Side-chain preferences of an antibody Fv against a nuclear transport factor 2 family protein

An arginine on a loop of the target, a nuclear transport factor 2 family protein from a Deltaproteobacteria bacterium, lay within reach of both chains of the starting antibody. The rest of the site combined glutamates with nonpolar side chains from a helix and several strands. All structures and binding effects described here were computed, and none should be taken as a laboratory result.

Target sequence: MSDTSGALAADREFFKALTDGNGDALNRLLADDFILIDVMRGMEVAKTALVELVGSGQLKFESITPADVHERRYGPTAIVSGRTTMRMRFEQTSVTVQSRYVHIYIEDHGSWRMVSAQGTQIAEG

Starting Fv: VH: EVQLVQSGGDLVQPGGSLRLSCAVSGFSLRTIQMTWVRQAPGRGLEWVSLIGPDGRTYYADSVKGRFTISRDNSKNTLYLQMNSLRVEDTAVYYCARDSFIIFFRPGLDYWGQGTLVTVSS VL: DIQMTQSPSALSASVGDRVTITCQASQDVGSFLNWYQQKPGKAPKLLIYDSSNRETGVPSRFSGGGSGTDFTFTISSLQPEDIATYYCHQDYGLISTFGQGTKVELK

Here is the predicted structure of the unmutated complex.
Amino acid sequence: MSDTSGALAADREFFKALTDGNGDALNRLLADDFILIDVMRGMEVAKTALVELVGSGQLKFESITPADVHERRYGPTAIVSGRTTMRMRFEQTSVTVQSRYVHIYIEDHGSWRMVSAQGTQIAEG
Amino acid sequence: EVQLVQSGGDLVQPGGSLRLSCAVSGFSLRTIQMTWVRQAPGRGLEWVSLIGPDGRTYYADSVKGRFTISRDNSKNTLYLQMNSLRVEDTAVYYCARDSFIIFFRPGLDYWGQGTLVTVSS
Amino acid sequence: DIQMTQSPSALSASVGDRVTITCQASQDVGSFLNWYQQKPGKAPKLLIYDSSNRETGVPSRFSGGGSGTDFTFTISSLQPEDIATYYCHQDYGLISTFGQGTKVELK
């Protein structure tokens, strides 16, 4: 019960939206000014680009395995940190990425919305 | 089938302007990073400019302030506006799909056919 | 900018020969290094990405390797259709750069 409405629950819903290819869920979870900093090249990716990429099926997440997840809370702001192993496919190219990540959430009208995401690629182990 | 069809090459005088077009099919420009690369006659490849899916743009120092990359998502067309052209801008210009998005780095996997820009008095 | 230096700038080889081209980056680019083939009058074609991965449809005689600053590209058995100029390309940074190219000709 306690996690169904907090930032940790929103973070689980975010990963589920990615693996389901659910652009509508992703659109609800992300703030309008959301920015993701790309783990591979460090480029900024806006909400509209991420939602379309995932929702169209152009980028498919075959699995996402989060680990070592924890939350730090500062009033209406929550910072979620963790580690992932992600299997992804774009057209015929598949890749597995391991990363450490930070997701920043703001409480907005009783819901938590992600405003910022950044990952750092790590080696296995 | 992914295709990049280029147009807009011409002979222009120094100081002039020209807009190159790259019409794409088989994917949406809205979600893909795109790049312009040029090749002066008899010379190697030179990266020129990049536009990401969020519309952020980046430029080589040699063209910064003079060239503007843009796109029209409704027409699925990439543009390169070239102003204050110089003789050294003479080259074949290629648009290319930079499939490097978020988590993938597969290089420039599709290229347009190239269009010649000649800057000469 | 990260400078990419290819060696040699040109080479001649016979059909069946092993061809090796090297590429050196002015700073560590990890594995973010690609190889392109350009035949006369045509646009470049991606052969190898991320240092060592062959693009779909690229013959197995083409291979790449290396990381950091030193990279190699190899054609294990040169064929007549491999006559082209080959370019390395780093995409580690926001501003990417190409090597100057290596022209491969038949003896």

Antibody residues are marked HC (heavy chain) or LC (light chain) and numbered sequentially along each chain; unmarked residues, such as that arginine, R41, belong to the target. Each trial was compared with the parent, the best design up to that point.

(1) The HC P106I substitution replaced a CDR-H3 proline that had no stable contact with the target. It was predicted to strengthen binding and was carried forward. The isoleucine rested against F90 and T93, while HC F103 gained V97. A larger, branched side chain probably covered surface that proline could not reach, although freeing the backbone may also have helped.

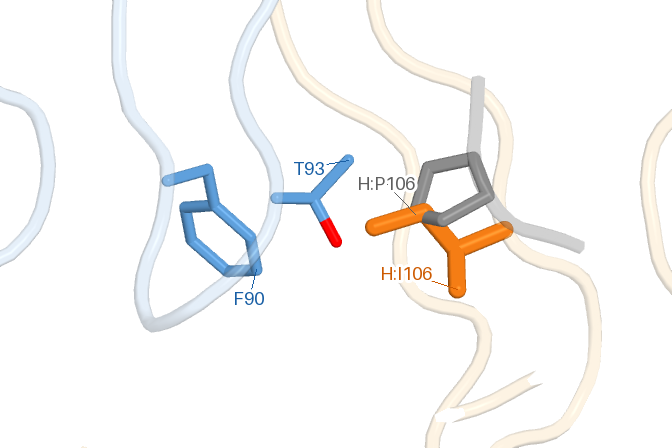
HC P106I beside target F90 and T93, with the old side chain in gray, the new one in orange and target residues in blue. Here and below, any dashes link polar atoms that lie close in one sampled model; only those that persist from model to model count as bonds in the text.

(2) In CDR-H2, HC L50N put an amide in place of a leucine that only grazed M43. Predicted binding was essentially unchanged, and the parent was kept. The asparagine found no lasting partner, and packing of HC R56 against E44 and HC I102 against L36 was lost. These contacts apparently contributed little.

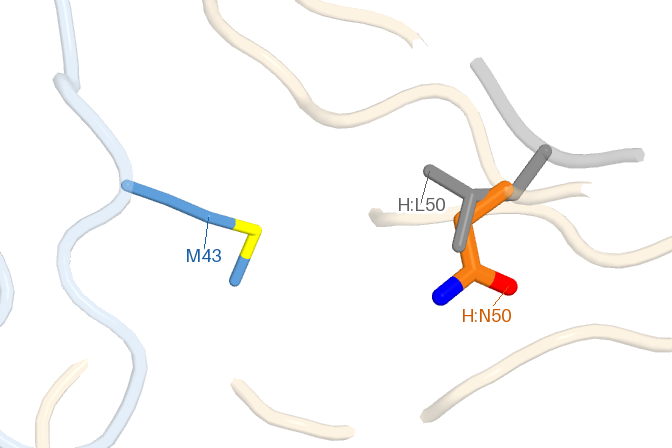
HC L50N with target M43.

(3) This trial combined HC D54E/I101V with LC D91V. HC D54 in CDR-H2 lay against the like-charged E44, HC I101 in CDR-H3 touched L53, L59 and F90, and LC D91 in CDR-L3 formed a salt bridge with R41. Computed binding stayed about level, so none was adopted. HC E54 remained beside E44, HC V101 kept only F90, and LC V91 hydrogen-bonded to R41 through its backbone. Either the lost interactions were dispensable or opposing effects cancelled.

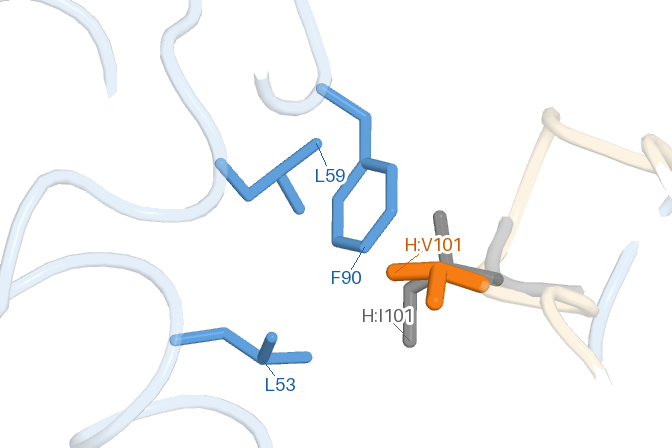
HC I101V with target L53, L59 and F90.

(4) LC D91Q, made alone, neutralized the aspartate paired with R41. The substitution was predicted to strengthen binding and entered the parent. Glutamine only brushed R41, but HC I102 gained a backbone hydrogen bond to D38 and HC L50 met M43, while HC I101 left L53 and F90 and HC F100 left D38. The local contacts did not explain the gain, which may have come from a resettling of CDR-H3.

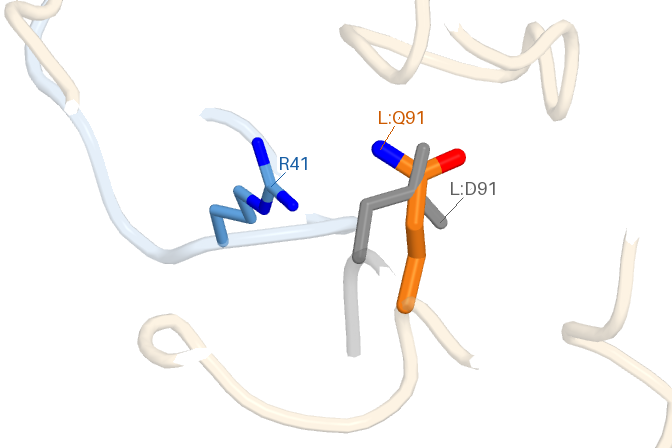
LC D91Q with target R41.

(5) HC G52L/F103Y was paired with the reversion LC Q91D. HC G52 in CDR-H2 and LC Q91 had marginal contact with M43 and R41, respectively, whereas HC F103 in CDR-H3 sat among V39, M86, M88, V97, S99 and Q121. The combination was predicted to weaken binding and was discarded. HC L52 reached M43 and LC D91 made a backbone hydrogen bond to R41, but HC Y103 retained only M86, M88 and V97. Undoing the previous gain plausibly contributed, though no substitution could be blamed individually.

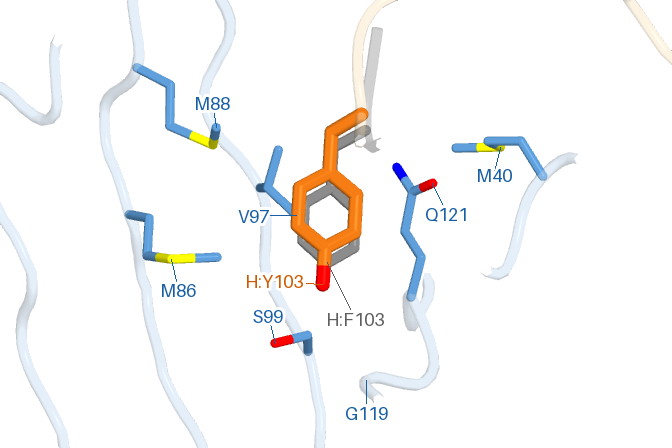
HC F103Y among target M86, M88, V97, S99 and Q121.

(6) HC F27Y/R30Y/F104R altered two loops. In CDR-H1, HC F27 skimmed Q58 and HC R30 formed a salt bridge with E52; in CDR-H3, HC F104 lay against L59, M88, R89, F90 and V95. Predicted binding weakened sharply, and the parent stood. HC Y27 still skimmed Q58 and HC Y30 covered A49 and E52, but HC R104 held only V95, and the backbone bond to D38 disappeared. Placing a charge in a mostly nonpolar patch was the likeliest cause, though it was not tested separately.

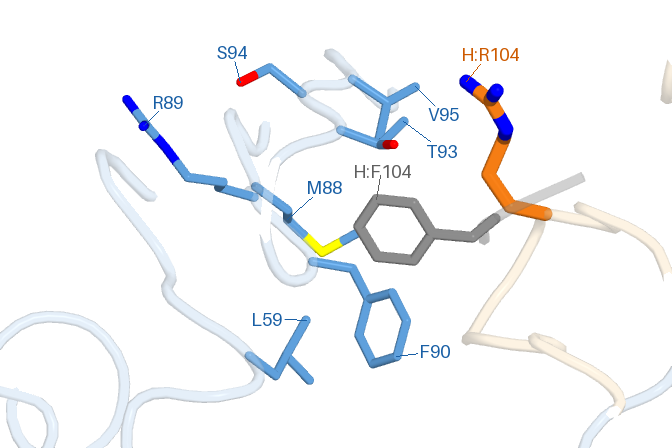
HC F104R with target L59, M88, R89, F90 and V95.

(7) HC F104V exchanged the same ring, which spanned the patch around M88 and F90, for a small nonpolar group. It was predicted to weaken binding and was not retained. Valine reached only F90, and new contacts from HC S99 to F90 and HC I101 to V45 did not compensate. The position therefore seemed to need bulk as well as hydrophobicity.

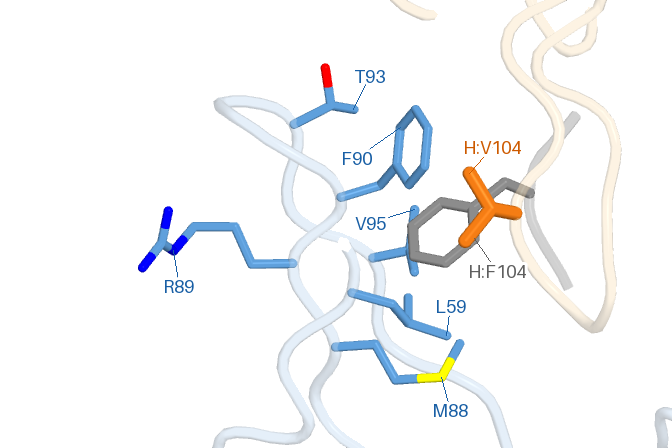
HC F104V with target L59, M88, R89, F90, T93 and V95.

(8) HC F104M/R105Y changed that phenylalanine together with the next residue, an arginine that touched M40 and hydrogen-bonded to Q121. The pair was predicted to weaken binding greatly and was dropped. Methionine contacted M88, F90, T93 and V95 but missed L59 and R89, while tyrosine kept M40 without the bond to Q121. The backbone bond to D38 was also lost. A flexible chain may have replaced a flat ring poorly, but the missing hydrogen bonds could have mattered as much.

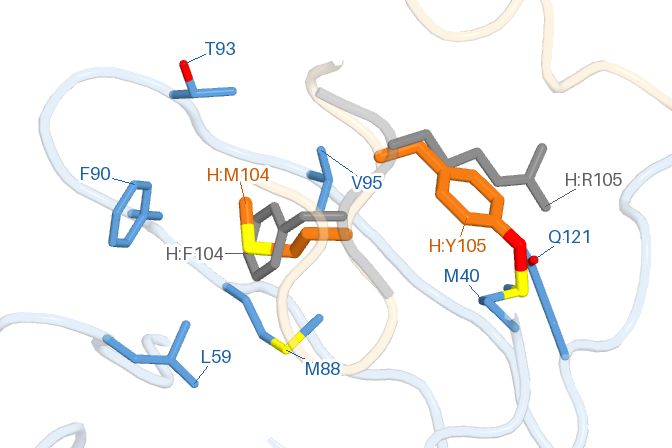
HC F104M/R105Y with target M40, L59, M88, F90, T93, V95 and Q121.

(9) The CDR-H2 proline replaced in HC P53L had rested on M43. Modelled binding hardly moved, leaving the parent in place. Leucine lay against V45 instead, apparently trading one nonpolar contact for another of similar worth.

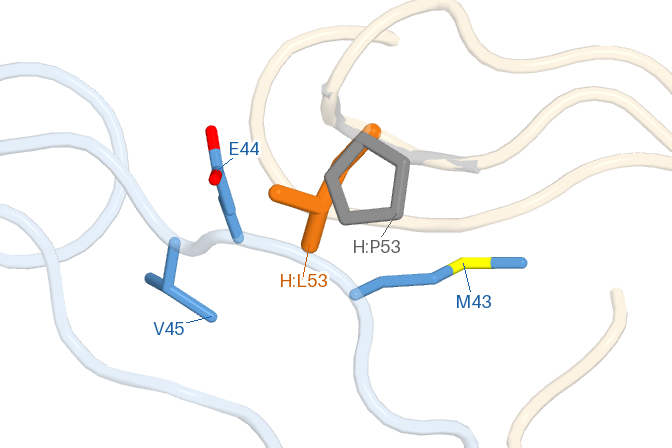
HC P53L with target M43, E44 and V45.

(10) HC I102F was introduced with LC Y49W/G93R. HC I102 supplied the CDR-H3 backbone bond to D38, while framework residue LC Y49 and CDR-L3 residue LC G93 made glancing contact with T93 and R41, respectively. The set was predicted to strengthen binding, and all three were carried forward. HC F102 kept the backbone bond and added V45, L53 and L59; LC W49 settled against T93, and LC R93 had no persistent contact. The larger rings probably filled space over the target, although their shares could not be separated.

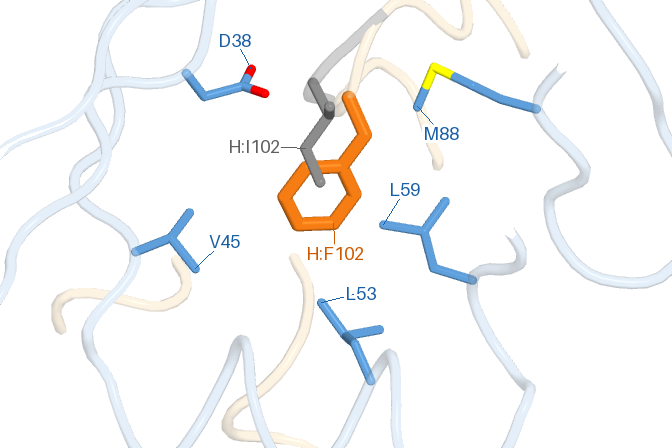
HC I102F with target D38, V45, L53, L59 and M88.

(11) HC F104Y added a hydroxyl to the ring that now contacted L59, M88, R89, F90, T93 and V95. This was predicted to weaken binding severely, and phenylalanine was kept. Tyrosine touched only V97, and the hydrogen bonds from HC Q33 to R41 and from the HC D54 side chain to the E44 backbone were lost. The patch presumably offered the hydroxyl neither room nor a partner, displacing the ring and disturbing other loops.

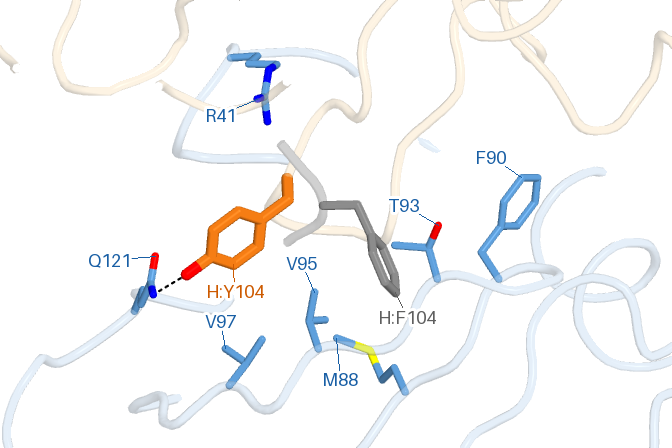
HC F104Y with target M88, F90, T93, V95 and V97.

(12) In HC F100Y/F104E, the same ring became a glutamate, and a CDR-H3 phenylalanine lying on M40 and R41 became a tyrosine. Computed binding was far weaker, and the variant was set aside. The complex could not be modelled reliably, so no new contacts could be assigned. A penalty for bringing a carboxylate into the nonpolar patch would fit the earlier results at HC 104.

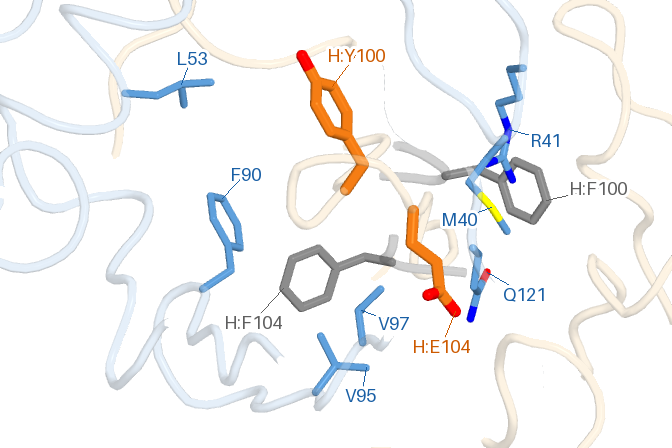
HC F100Y/F104E with target M40, R41, F90, V95 and V97.

(13) HC D54L/F100A removed both the aspartate that hydrogen-bonded to the E44 backbone and the ring over M40 and R41. Together they were predicted to weaken binding, so the parent was retained. Leucine touched E44 and A46 and made a backbone-to-backbone bond with E44, whereas alanine scarcely reached D38, M40 and R41; HC Q33 also lost its bond to R41. Uncovering the arginine loop may have outweighed any relief of repulsion near E44.

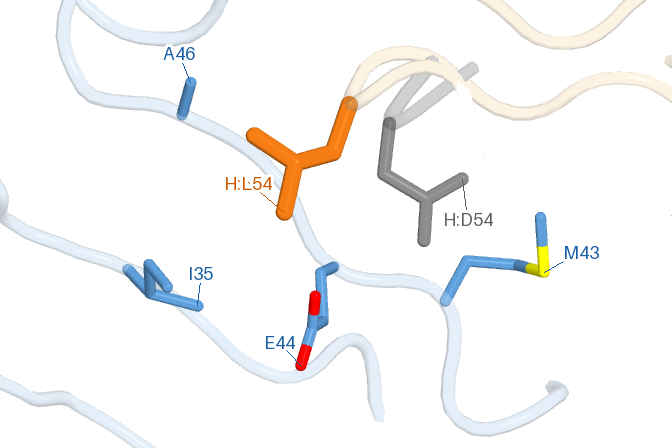
HC D54L with target I35, M43, E44 and A46.

(14) HC R30F/F103Y replaced the arginine paired with E52 and the ring seated among V39, M86, M88, V97, S99 and Q121. The two were predicted to strengthen binding and joined the parent. HC F30 lay along the helix at T48, A49 and E52, while HC Y103 preserved the ring's contacts and added a hydrogen bond to S99. Either the helix packing or the satisfied hydroxyl could have supplied the gain. The same tyrosine had lacked this bond in trial 5, suggesting that its fit depended on the surrounding sequence.

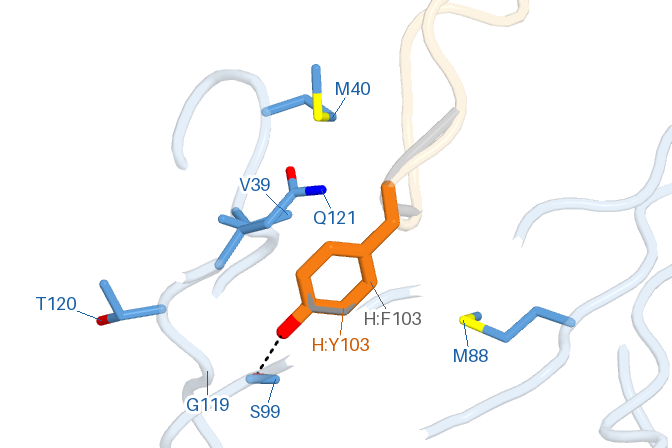
HC F103Y with target V39, M88, S99 and Q121.

(15) HC T31R lengthened a CDR-H1 residue that sat against E52 and L53. It was predicted to weaken binding markedly and was rejected. The arginine touched A49 and L53 without forming a salt bridge to E52. Despite some new contacts elsewhere, HC S28 lost its bond to E52, HC F30 left A49 and HC I32 left F90, suggesting that the long side chain had unseated CDR-H1.

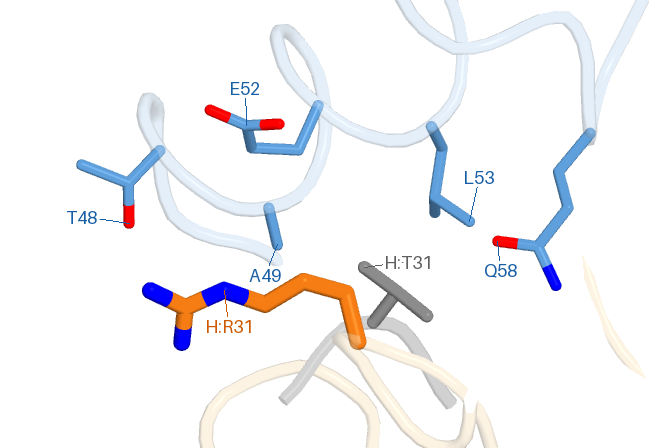
HC T31R with target T48, A49, E52, L53 and Q58.

The best design came from trial 14 and carried HC R30F/I102F/F103Y/P106I with LC Y49W/D91Q/G93R. It was predicted to bind far more strongly than the starting Fv, through a confidently modelled interface.

Final Fv: VH: EVQLVQSGGDLVQPGGSLRLSCAVSGFSLFTIQMTWVRQAPGRGLEWVSLIGPDGRTYYADSVKGRFTISRDNSKNTLYLQMNSLRVEDTAVYYCARDSFIFYFRIGLDYWGQGTLVTVSS VL: DIQMTQSPSALSASVGDRVTITCQASQDVGSFLNWYQQKPGKAPKLLIWDSSNRETGVPSRFSGGGSGTDFTFTISSLQPEDIATYYCHQQYRLISTFGQGTKVELK

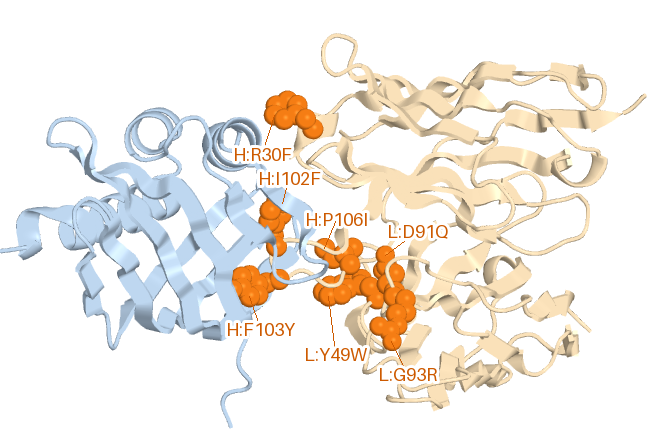
The whole final complex, with the target in pale blue, the antibody in pale orange and side chains that differ from the start as orange spheres.

Overall, the predictions favored an interface carried by aromatic and aliphatic residues of CDR-H3. The clearest preference was for phenylalanine at HC 104, against L59, M88, F90 and V95, supported by isoleucine at HC 106 beside T93. Neutral glutamine was preferred to aspartate at LC 91, although R41 kept a salt bridge with HC D98. Evidence from combined substitutions also favored phenylalanine at HC 100 over the arginine loop, phenylalanines at HC 30 and HC 102 against the helix, tyrosine at HC 103 near S99, and tryptophan at LC 49.

The predictions disfavored a smaller or hydroxylated side chain at HC 104, as well as every combination that put a charge or methionine there. They also argued against arginine at HC 31, where compact threonine fitted beside the helix. For this target they favored rings matched to the shape of each nonpolar patch, with a hydroxyl only where a partner was available, over charges placed merely because an opposite charge lay nearby.